# Binder edits against the GAIN-B domain of adhesion G-protein coupled receptor G4

The target is the GAIN-B domain of human adhesion G-protein coupled receptor G4.

Target sequence: MAFSIHSYEEGTDPEIFLGNVPVGGILASIYLPKSLTERIPLSNLQTILFNFFGQTSLFKTKNVTKALTTYVVSASISDDMFIQNLADPVVITLQHIGGNQNYGQVHCAFWDFENNNGLGGWNSSGCKVKETNVNYTICQCDHLTHFGVLMDLSRST

Starting minibinder: RRRRPPPGYTAFFIQSILPLDDGSVLVVAAREIRPGVLRLDLYVIDRRGRSTRWATVDLDISRLESFAQVIRAYERRARELMEEYLRSQ

In silico complex, binder last:
Amino acid sequence: MAFSIHSYEEGTDPEIFLGNVPVGGILASIYLPKSLTERIPLSNLQTILFNFFGQTSLFKTKNVTKALTTYVVSASISDDMFIQNLADPVVITLQHIGGNQNYGQVHCAFWDFENNNGLGGWNSSGCKVKETNVNYTICQCDHLTHFGVLMDLSRST
Amino acid sequence: RRRRPPPGYTAFFIQSILPLDDGSVLVVAAREIRPGVLRLDLYVIDRRGRSTRWATVDLDISRLESFAQVIRAYERRARELMEEYLRSQ
């Protein structure tokens, strides 16, 4: 299982966890802040879908300087709801495919469907790396989109 | 082996999850069964963790020209499938 969002009791910050899976076993997670969930009508909040995309080839671009190093996650609220300019960030945790032992710098990004004349492409605007190590990266983004982590294609030793 | 993704993850192309108020979980799991065709299975996982496959549908993506079109078609079909379950109770 990729991820879940835990319902939030009043007076505590919401936490996202993948059931009983240890943090080291987490493949991907997405955290929706309380300030976002409070803006959503109750009917839409009850039908939020959490999506895990287990095939990286779906996110192909002609960019040869960076490569997707994680799977992709998103949350779908409704077909017409666009969420951006968040005061509190969406937090995304993504495990590196194959590890990041001596590779280049990582970038938190989203799939921008408008890039490349509508063919789509990765865009790092509004996203930042909160934490990264050989096993995973934690991203913070001010919008709700399709998230992934890119790695610079650099010479390895 | 120990650093590879768990075996179950490699079997699924896309997974979508909807937690329900009764403690059960709906899961749509999609995989490409052949070029241009996604098979979507809706699983109902009860509070005790017991999984039952409620439905299977195939989604033809062979004529879709972009990633955006594939994602939108998948999300629409997955939501429709979950709504069909909820109406049936």
């Amino acid at each position: 299982m990729a991820f879940s969002i835990h319902s939030y009791e009043e007076g505590t910050d919401p936490e996202i966890f993948l059931g009983n899976v240890p943090v080291g076993g987490i493949l991907a997670s997405i955290y929706l802040p309380k300030s976002l969930t409070e803006r959503i009508p109750l009917s839409n909040l009850q039908t939020i879908l959490f999506n895990f995309f287990g095939q990286t080839s779906l996110f192909k671009t002609k960019n040869v300087t960076k490569a997707l190093t994680t799977y992709v996650v998103s949350a779908s609220i409704s077909d017409d709801m666009f969420i951006q300019n968040l005061a509190d960030p969406v937090v995304i945790t993504l495990q590196h495919i194959g590890g990041n032992q001596n590779y280049g710098q990582v970038h938190c990004a989203f799939w921008d469907f408008e890039n490349n004349n509508g063919l789509g492409g990765w865009n790092s605007s509004g996203c930042k790396v909160k934490e990264t190590n050989v096993n995973y990266t934690i991203c913070q983004c001010d919008h709700l989109t399709h998230f992934g982590v890119l790695m610079d294609l650099s010479r390895s030793t | 082996r120990r650093r590879r993704p768990p075996p179950g993850y490699t079997a699924f192309f896309i997974q979508s999850i909807l937690p329900l108020d009764d403690g059960s979980v709906l899961v749509v799991a999609a995989r490409e069964i052949r070029p241009g065709v996604l098979r979507l299975d809706l699983y109902v996982i009860d509070r005790r963790g017991r999984s039952t496959r409620w439905a299977t549908v195939d989604l033809d993506i062979s004529r879709l020209e972009s990633f955006a079109q594939v994602i939108r078609a998948y999300e629409r079909r997955a939501r429709e499938l979950m709504e069909e379950y909820l109406r049936s109770q």

All structures and binding outcomes here are computed predictions, not measurements.

## Step 1. Valine in place of Gln15, isoleucine in place of Ala68

Our model suggests that valine in place of Gln15, together with isoleucine in place of Ala68, greatly hinders recognition of the target. In the starting binder, Gln15 in the second strand shares a backbone hydrogen bond with target Phe52, and Ala68 in the helix rests against target Phe113. The variant cannot be placed reliably on the target. Isoleucine may crowd Phe113, but neither edit can be blamed separately. The starting design remains the running best.

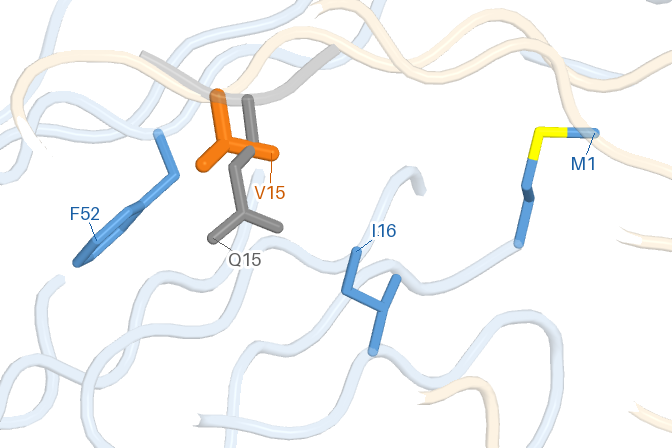
Valine in place of Gln15 near target Met1, Ile16 and Phe52, with the old side chain gray, the new one orange and target residues blue. Only one of the repeated predictions is pictured each time, with dashes for its possible hydrogen bonds; the description keeps to bonds found in a majority of the models.

## Step 2. Tryptophan in place of Arg72

Now, when it comes to tryptophan in place of Arg72, predicted binding stays about where it was. This helix arginine has no consistent partner on the target, whereas the tryptophan lies against target Asp79. An aromatic ring may gain little beside a charged carboxylate, and the edit is dropped.

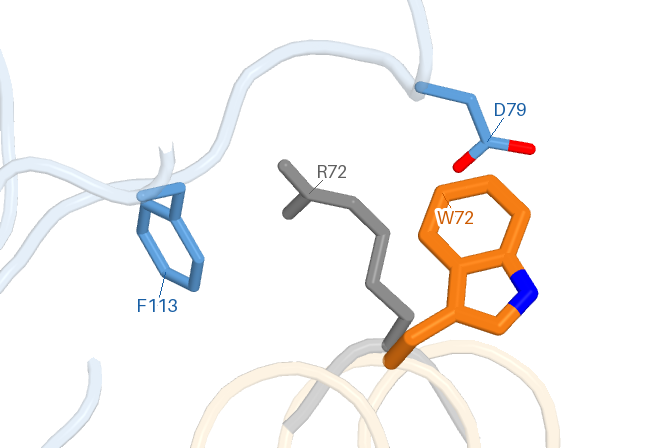
Tryptophan in place of Arg72, with target Asp79 and Phe113.

## Step 3. Glycine in place of Phe67

Carrying glycine in place of Phe67, the binder forms a predicted interaction far stronger than that of the running best. From the helix, Phe67 meets target Leu58, Phe59, Trp111 and Phe113, while glycine only grazes Leu58. However, the binder shifts, bringing its Val70 against target Leu58 and its Ile71 against target Leu58 and Phe59.

A likely reading is that the bulky ring holds the helix away from this hydrophobic patch. Glycine usually costs helix stability, but here the space seems to matter more. This variant becomes the running best.

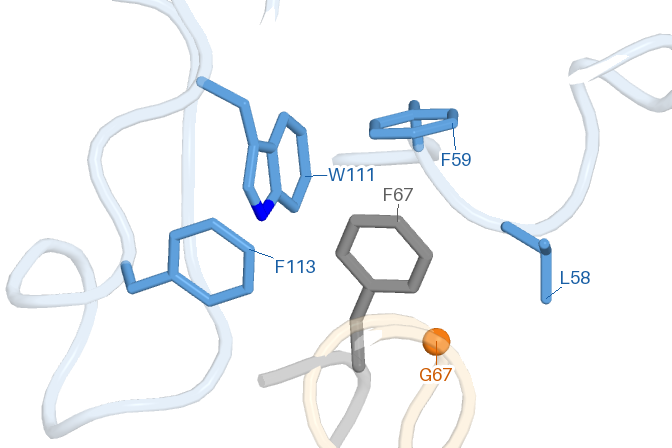
Glycine in place of Phe67, with target Leu58, Phe59, Trp111 and Phe113.

## Step 4. Valine in place of Ile71

Built from the running best, the variant with valine in place of Ile71 is predicted to be neither stronger nor weaker. Both side chains reach from the helix to target Phe53, Leu58, Phe59 and Phe113, so the patch appears to tolerate one carbon fewer. Ile71 stays.

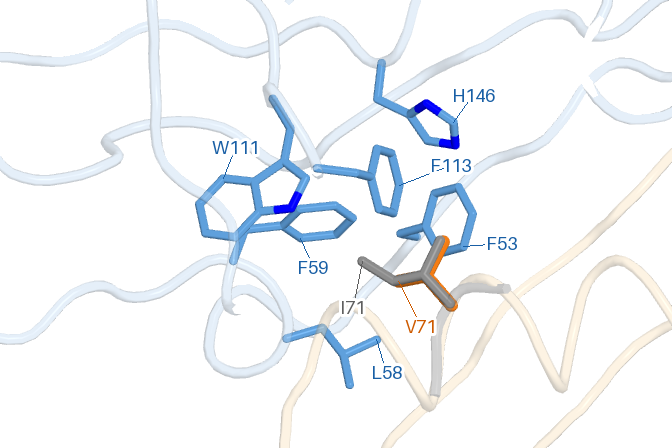
Valine in place of Ile71, with target Phe53, Leu58, Phe59, Trp111, Phe113 and His146.

## Step 5. Glutamate in place of Phe12

Our model suggests that glutamate in place of Phe12 enhances recognition of the target. The loop phenylalanine only brushes target Gly54, whereas glutamate forms a backbone hydrogen bond with target Gln55. The binder also repositions: its Arg1 pairs with the backbone of target Leu18, and its Arg2 gains a salt bridge to target Glu15 and contact with target Phe17.

Because the glutamate bonds through its backbone, the benefit may come from loop placement more than from charge. The edit joins Gly67 in the running best.

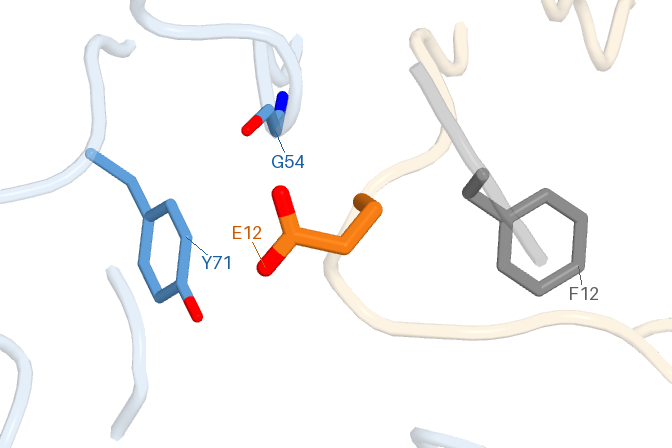
Glutamate in place of Phe12, with target Gly54 and Tyr71 and the old binder overlaid on the new pose.

## Step 6. Isoleucine in place of Ala11

With isoleucine in place of Ala11, predicted binding stays roughly where it was. This loop position trades target Tyr71 for target Leu58 as the binder moves. Binder Tyr9 and Thr10 gain contacts, but Arg1 and Arg2 lose those just described. The changes plausibly cancel, and Ala11 is retained.

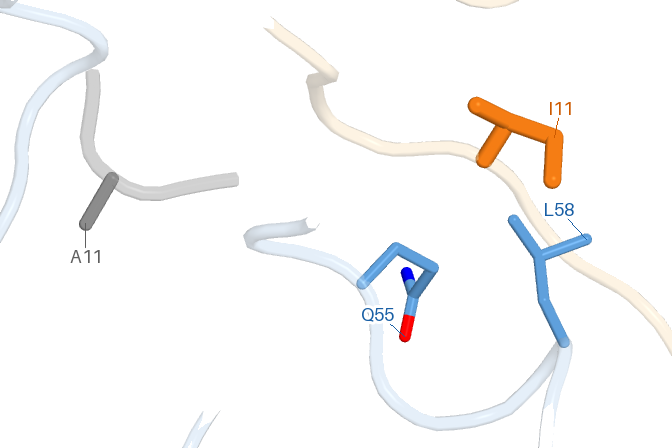
Isoleucine in place of Ala11, with target Gln55 and Leu58 and the old binder overlaid on the new pose.

## Step 7. Methionine in place of Tyr74

Carrying methionine in place of Tyr74, the binder is expected to interact more weakly than the running best. The helix tyrosine skims target Phe53, and methionine makes similarly faint contact with target Leu58. Elsewhere contacts rearrange, and binder Phe13 loses its backbone hydrogen bond to target Gly54. The ring may therefore support the interface indirectly. Tyr74 stays.

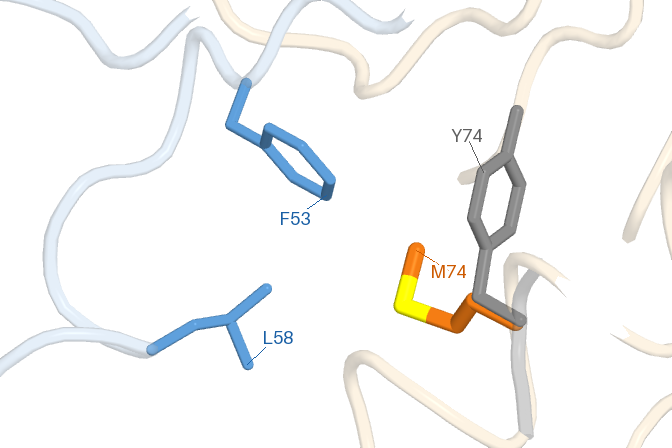
Methionine in place of Tyr74, with target Phe53 and Leu58.

## Step 8. Arginine in place of Gly8

The variant with arginine in place of Gly8 is modelled as neither stronger nor weaker than the running best. The loop glycine scarcely reaches target Asp13, while arginine forms a salt bridge with it. Meanwhile, binder Arg2 loses its bridge to target Glu15, so one charge pair may simply replace another. The edit is not kept.

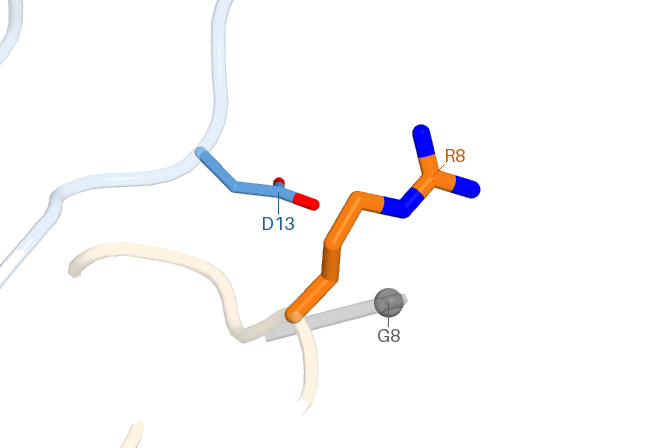
Arginine in place of Gly8, with target Asp13.

## Step 9. Serine in place of Ala68

Our model suggests that serine in place of Ala68 has little effect on recognition. Serine preserves the helix's contact with target Phe113 and adds hydrogen bonds to target Trp111 and the backbone of target Leu119. These may only repay the cost of taking a hydroxyl out of water, and contacts at the binder's N-terminus also change. Ala68 remains.

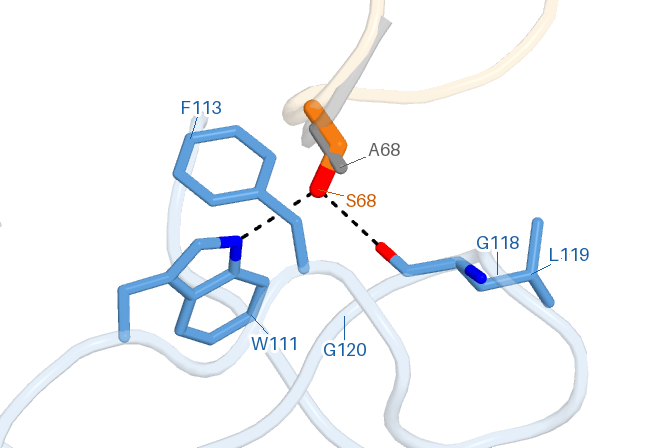
Serine in place of Ala68, with target Trp111, Phe113, Gly118, Leu119 and Gly120.

## Step 10. Isoleucine in place of Arg2

When it comes to isoleucine in place of Arg2, predicted binding gets worse. Arg2, in the first strand, pairs with the charge of target Glu15 and lies against target Phe17. Isoleucine instead meets target Ile16 and Leu18 and bonds to the Ile16 backbone. Binder Arg1 takes over the former partners of Arg2, while Arg1 and Arg3 lose their backbone pairing. This suggests that the strand slips by one residue into a less favorable alignment. Arg2 is kept.

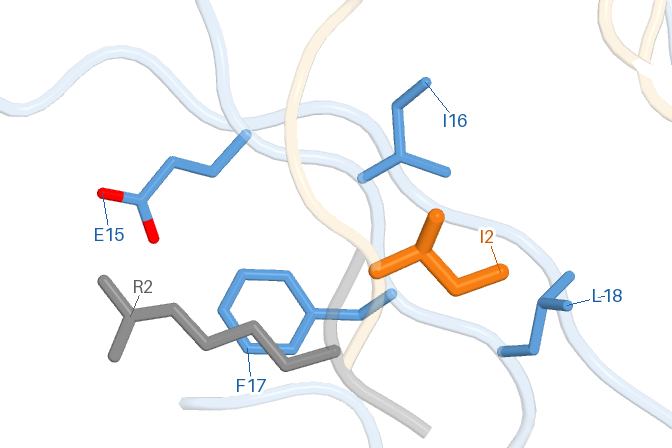
Isoleucine in place of Arg2, with target Glu15, Ile16, Phe17 and Leu18.

## Step 11. Serine in place of Val27

Carrying serine in place of Val27, the binder forms a predicted interaction that about matches that of the running best. Either residue, in the third strand, makes only glancing contact with target Ile16, which may explain the tolerance even though the binder shifts and its N-terminus changes partners. Val27 stays.

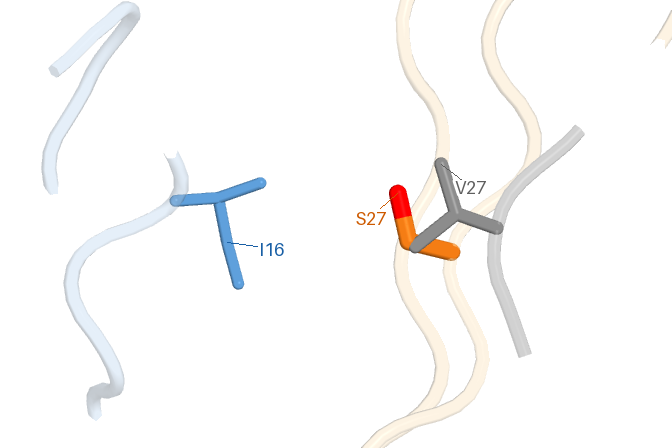
Serine in place of Val27, with target Ile16.

## Step 12. Aspartate in place of both Tyr9 and Ser66

Built from the running best, the variant with aspartate in place of both Tyr9 and Ser66 is predicted to be the weaker binder. Both positions lie in loops. Tyr9 lightly touches target Asp13 and Pro14, but Asp9 finds no lasting partner. Position 66 contacts target Leu119 either way, and the binder shifts overall.

Repulsion from target Asp13 could hurt, as could a charge beside leucine, but the two cannot be separated. Both edits are dropped.

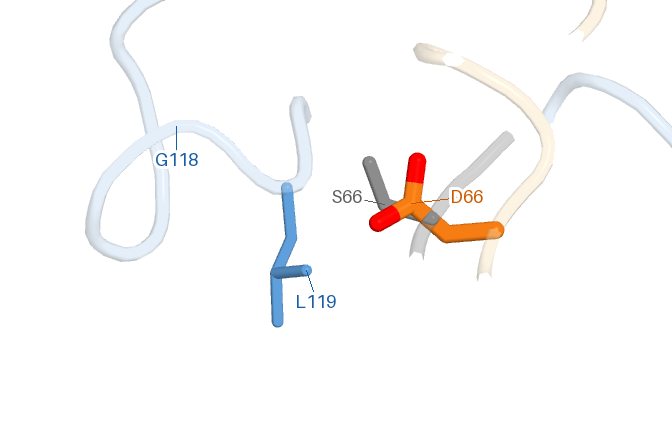
Aspartate in place of Ser66, with target Gly118 and Leu119.

## Step 13. Isoleucine in place of Pro5, phenylalanine in place of Gln15

Our model suggests that isoleucine in place of Pro5, with phenylalanine in place of Gln15, slightly enhances recognition. Loop position 5 moves its contact from target Pro14 to target Ile16. Strand position 15 keeps its backbone bond to target Phe52 and now nestles among target Ile5, Pro14 and Phe52. Extra hydrophobic burial may explain the small gain, though neither edit can take the credit alone. Both enter the running best.

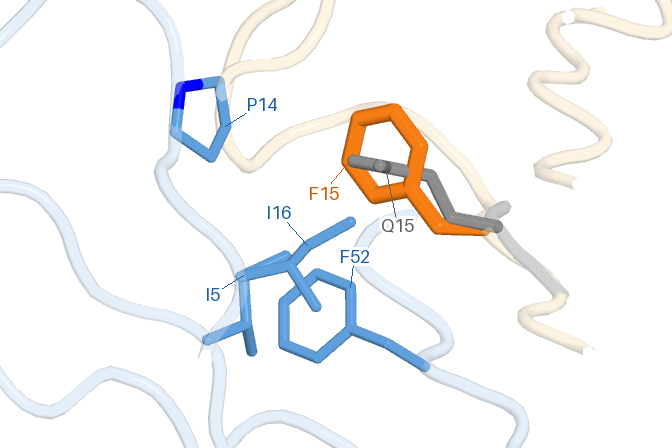
Phenylalanine in place of Gln15, with target Ile5, Pro14, Ile16 and Phe52.

## Step 14. Asparagine in place of Phe13

With asparagine in place of Phe13, computed binding stays about level. Both residues link this loop to target Gly54 through the backbone, which probably explains why the side chain matters little. Phe13 is retained.

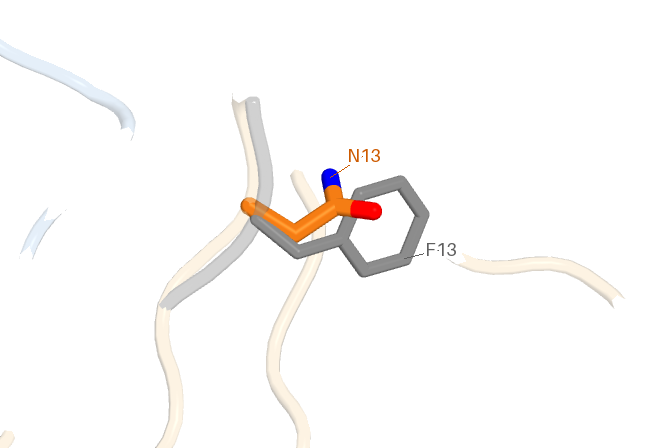
Asparagine in place of Phe13, with no target residue near enough to be drawn.

## Step 15. Valine in place of Ile71

Carrying valine in place of Ile71, now alongside Ile5, Glu12 and Phe15, the binder is predicted to roughly match the running best. As in step 4, valine preserves the helix's contacts with target Phe53, Leu58, Phe59 and Phe113, suggesting that either branched side chain fits. Ile71 stays.

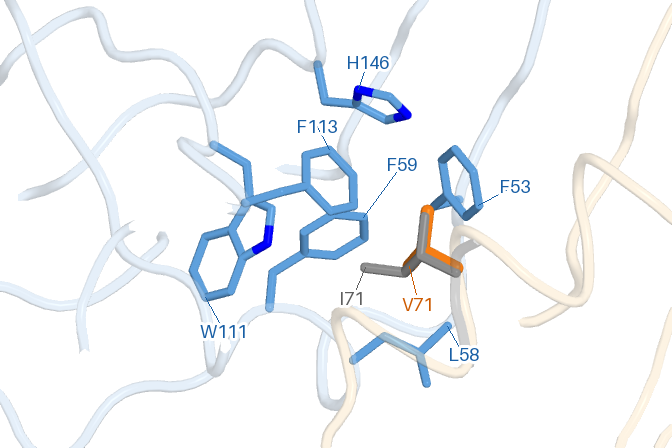
Valine in place of Ile71, with target Phe53, Leu58, Phe59, Trp111, Phe113 and His146.

## What this target wants from a binder

The overall best is the step 13 design, predicted to bind far better than the start. It carries isoleucine in place of Pro5, glutamate in place of Phe12, phenylalanine in place of Gln15 and glycine in place of Phe67.

Final sequence: RRRRIPPGYTAEFIFSILPLDDGSVLVVAAREIRPGVLRLDLYVIDRRGRSTRWATVDLDISRLESGAQVIRAYERRARELMEEYLRSQ

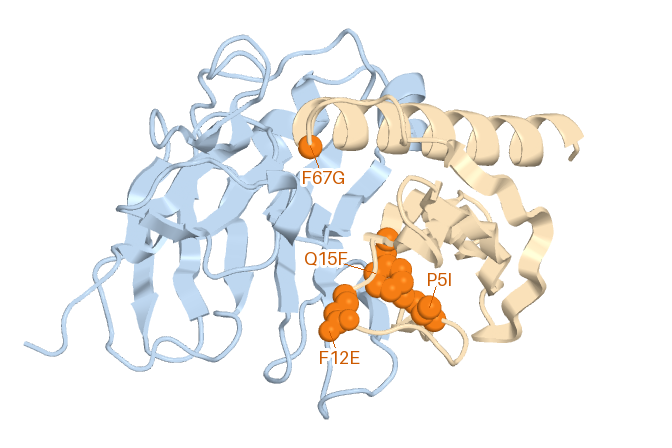
The whole final complex, with the target pale blue, the binder pale orange and side chains that differ from the start as orange spheres.

The predictions favor backbone pairing of binder positions 13, 15 and 17 with target Gly54, Phe52 and Phe50. Around this pairing, position 13 accepts an aromatic or polar residue, glutamate outperforms phenylalanine at 12, and hydrophobic Ile5 and Phe15 together help slightly. Arginine suits binder position 2, beside target Glu15.

On the helix, they favor glycine at 67, a small residue at 68, isoleucine or valine at 71, and tyrosine over methionine at 74. This face covers the target's hydrophobic patch of Phe53, Leu58, Phe59 and Phe113.

They disfavor a bulky ring at binder position 67, isoleucine at 2, Val15 combined with Ile68, and paired aspartates at 9 and 66. An added hydrogen bond or salt bridge does not guarantee a predicted gain, and the largest gain here comes from removing a side chain.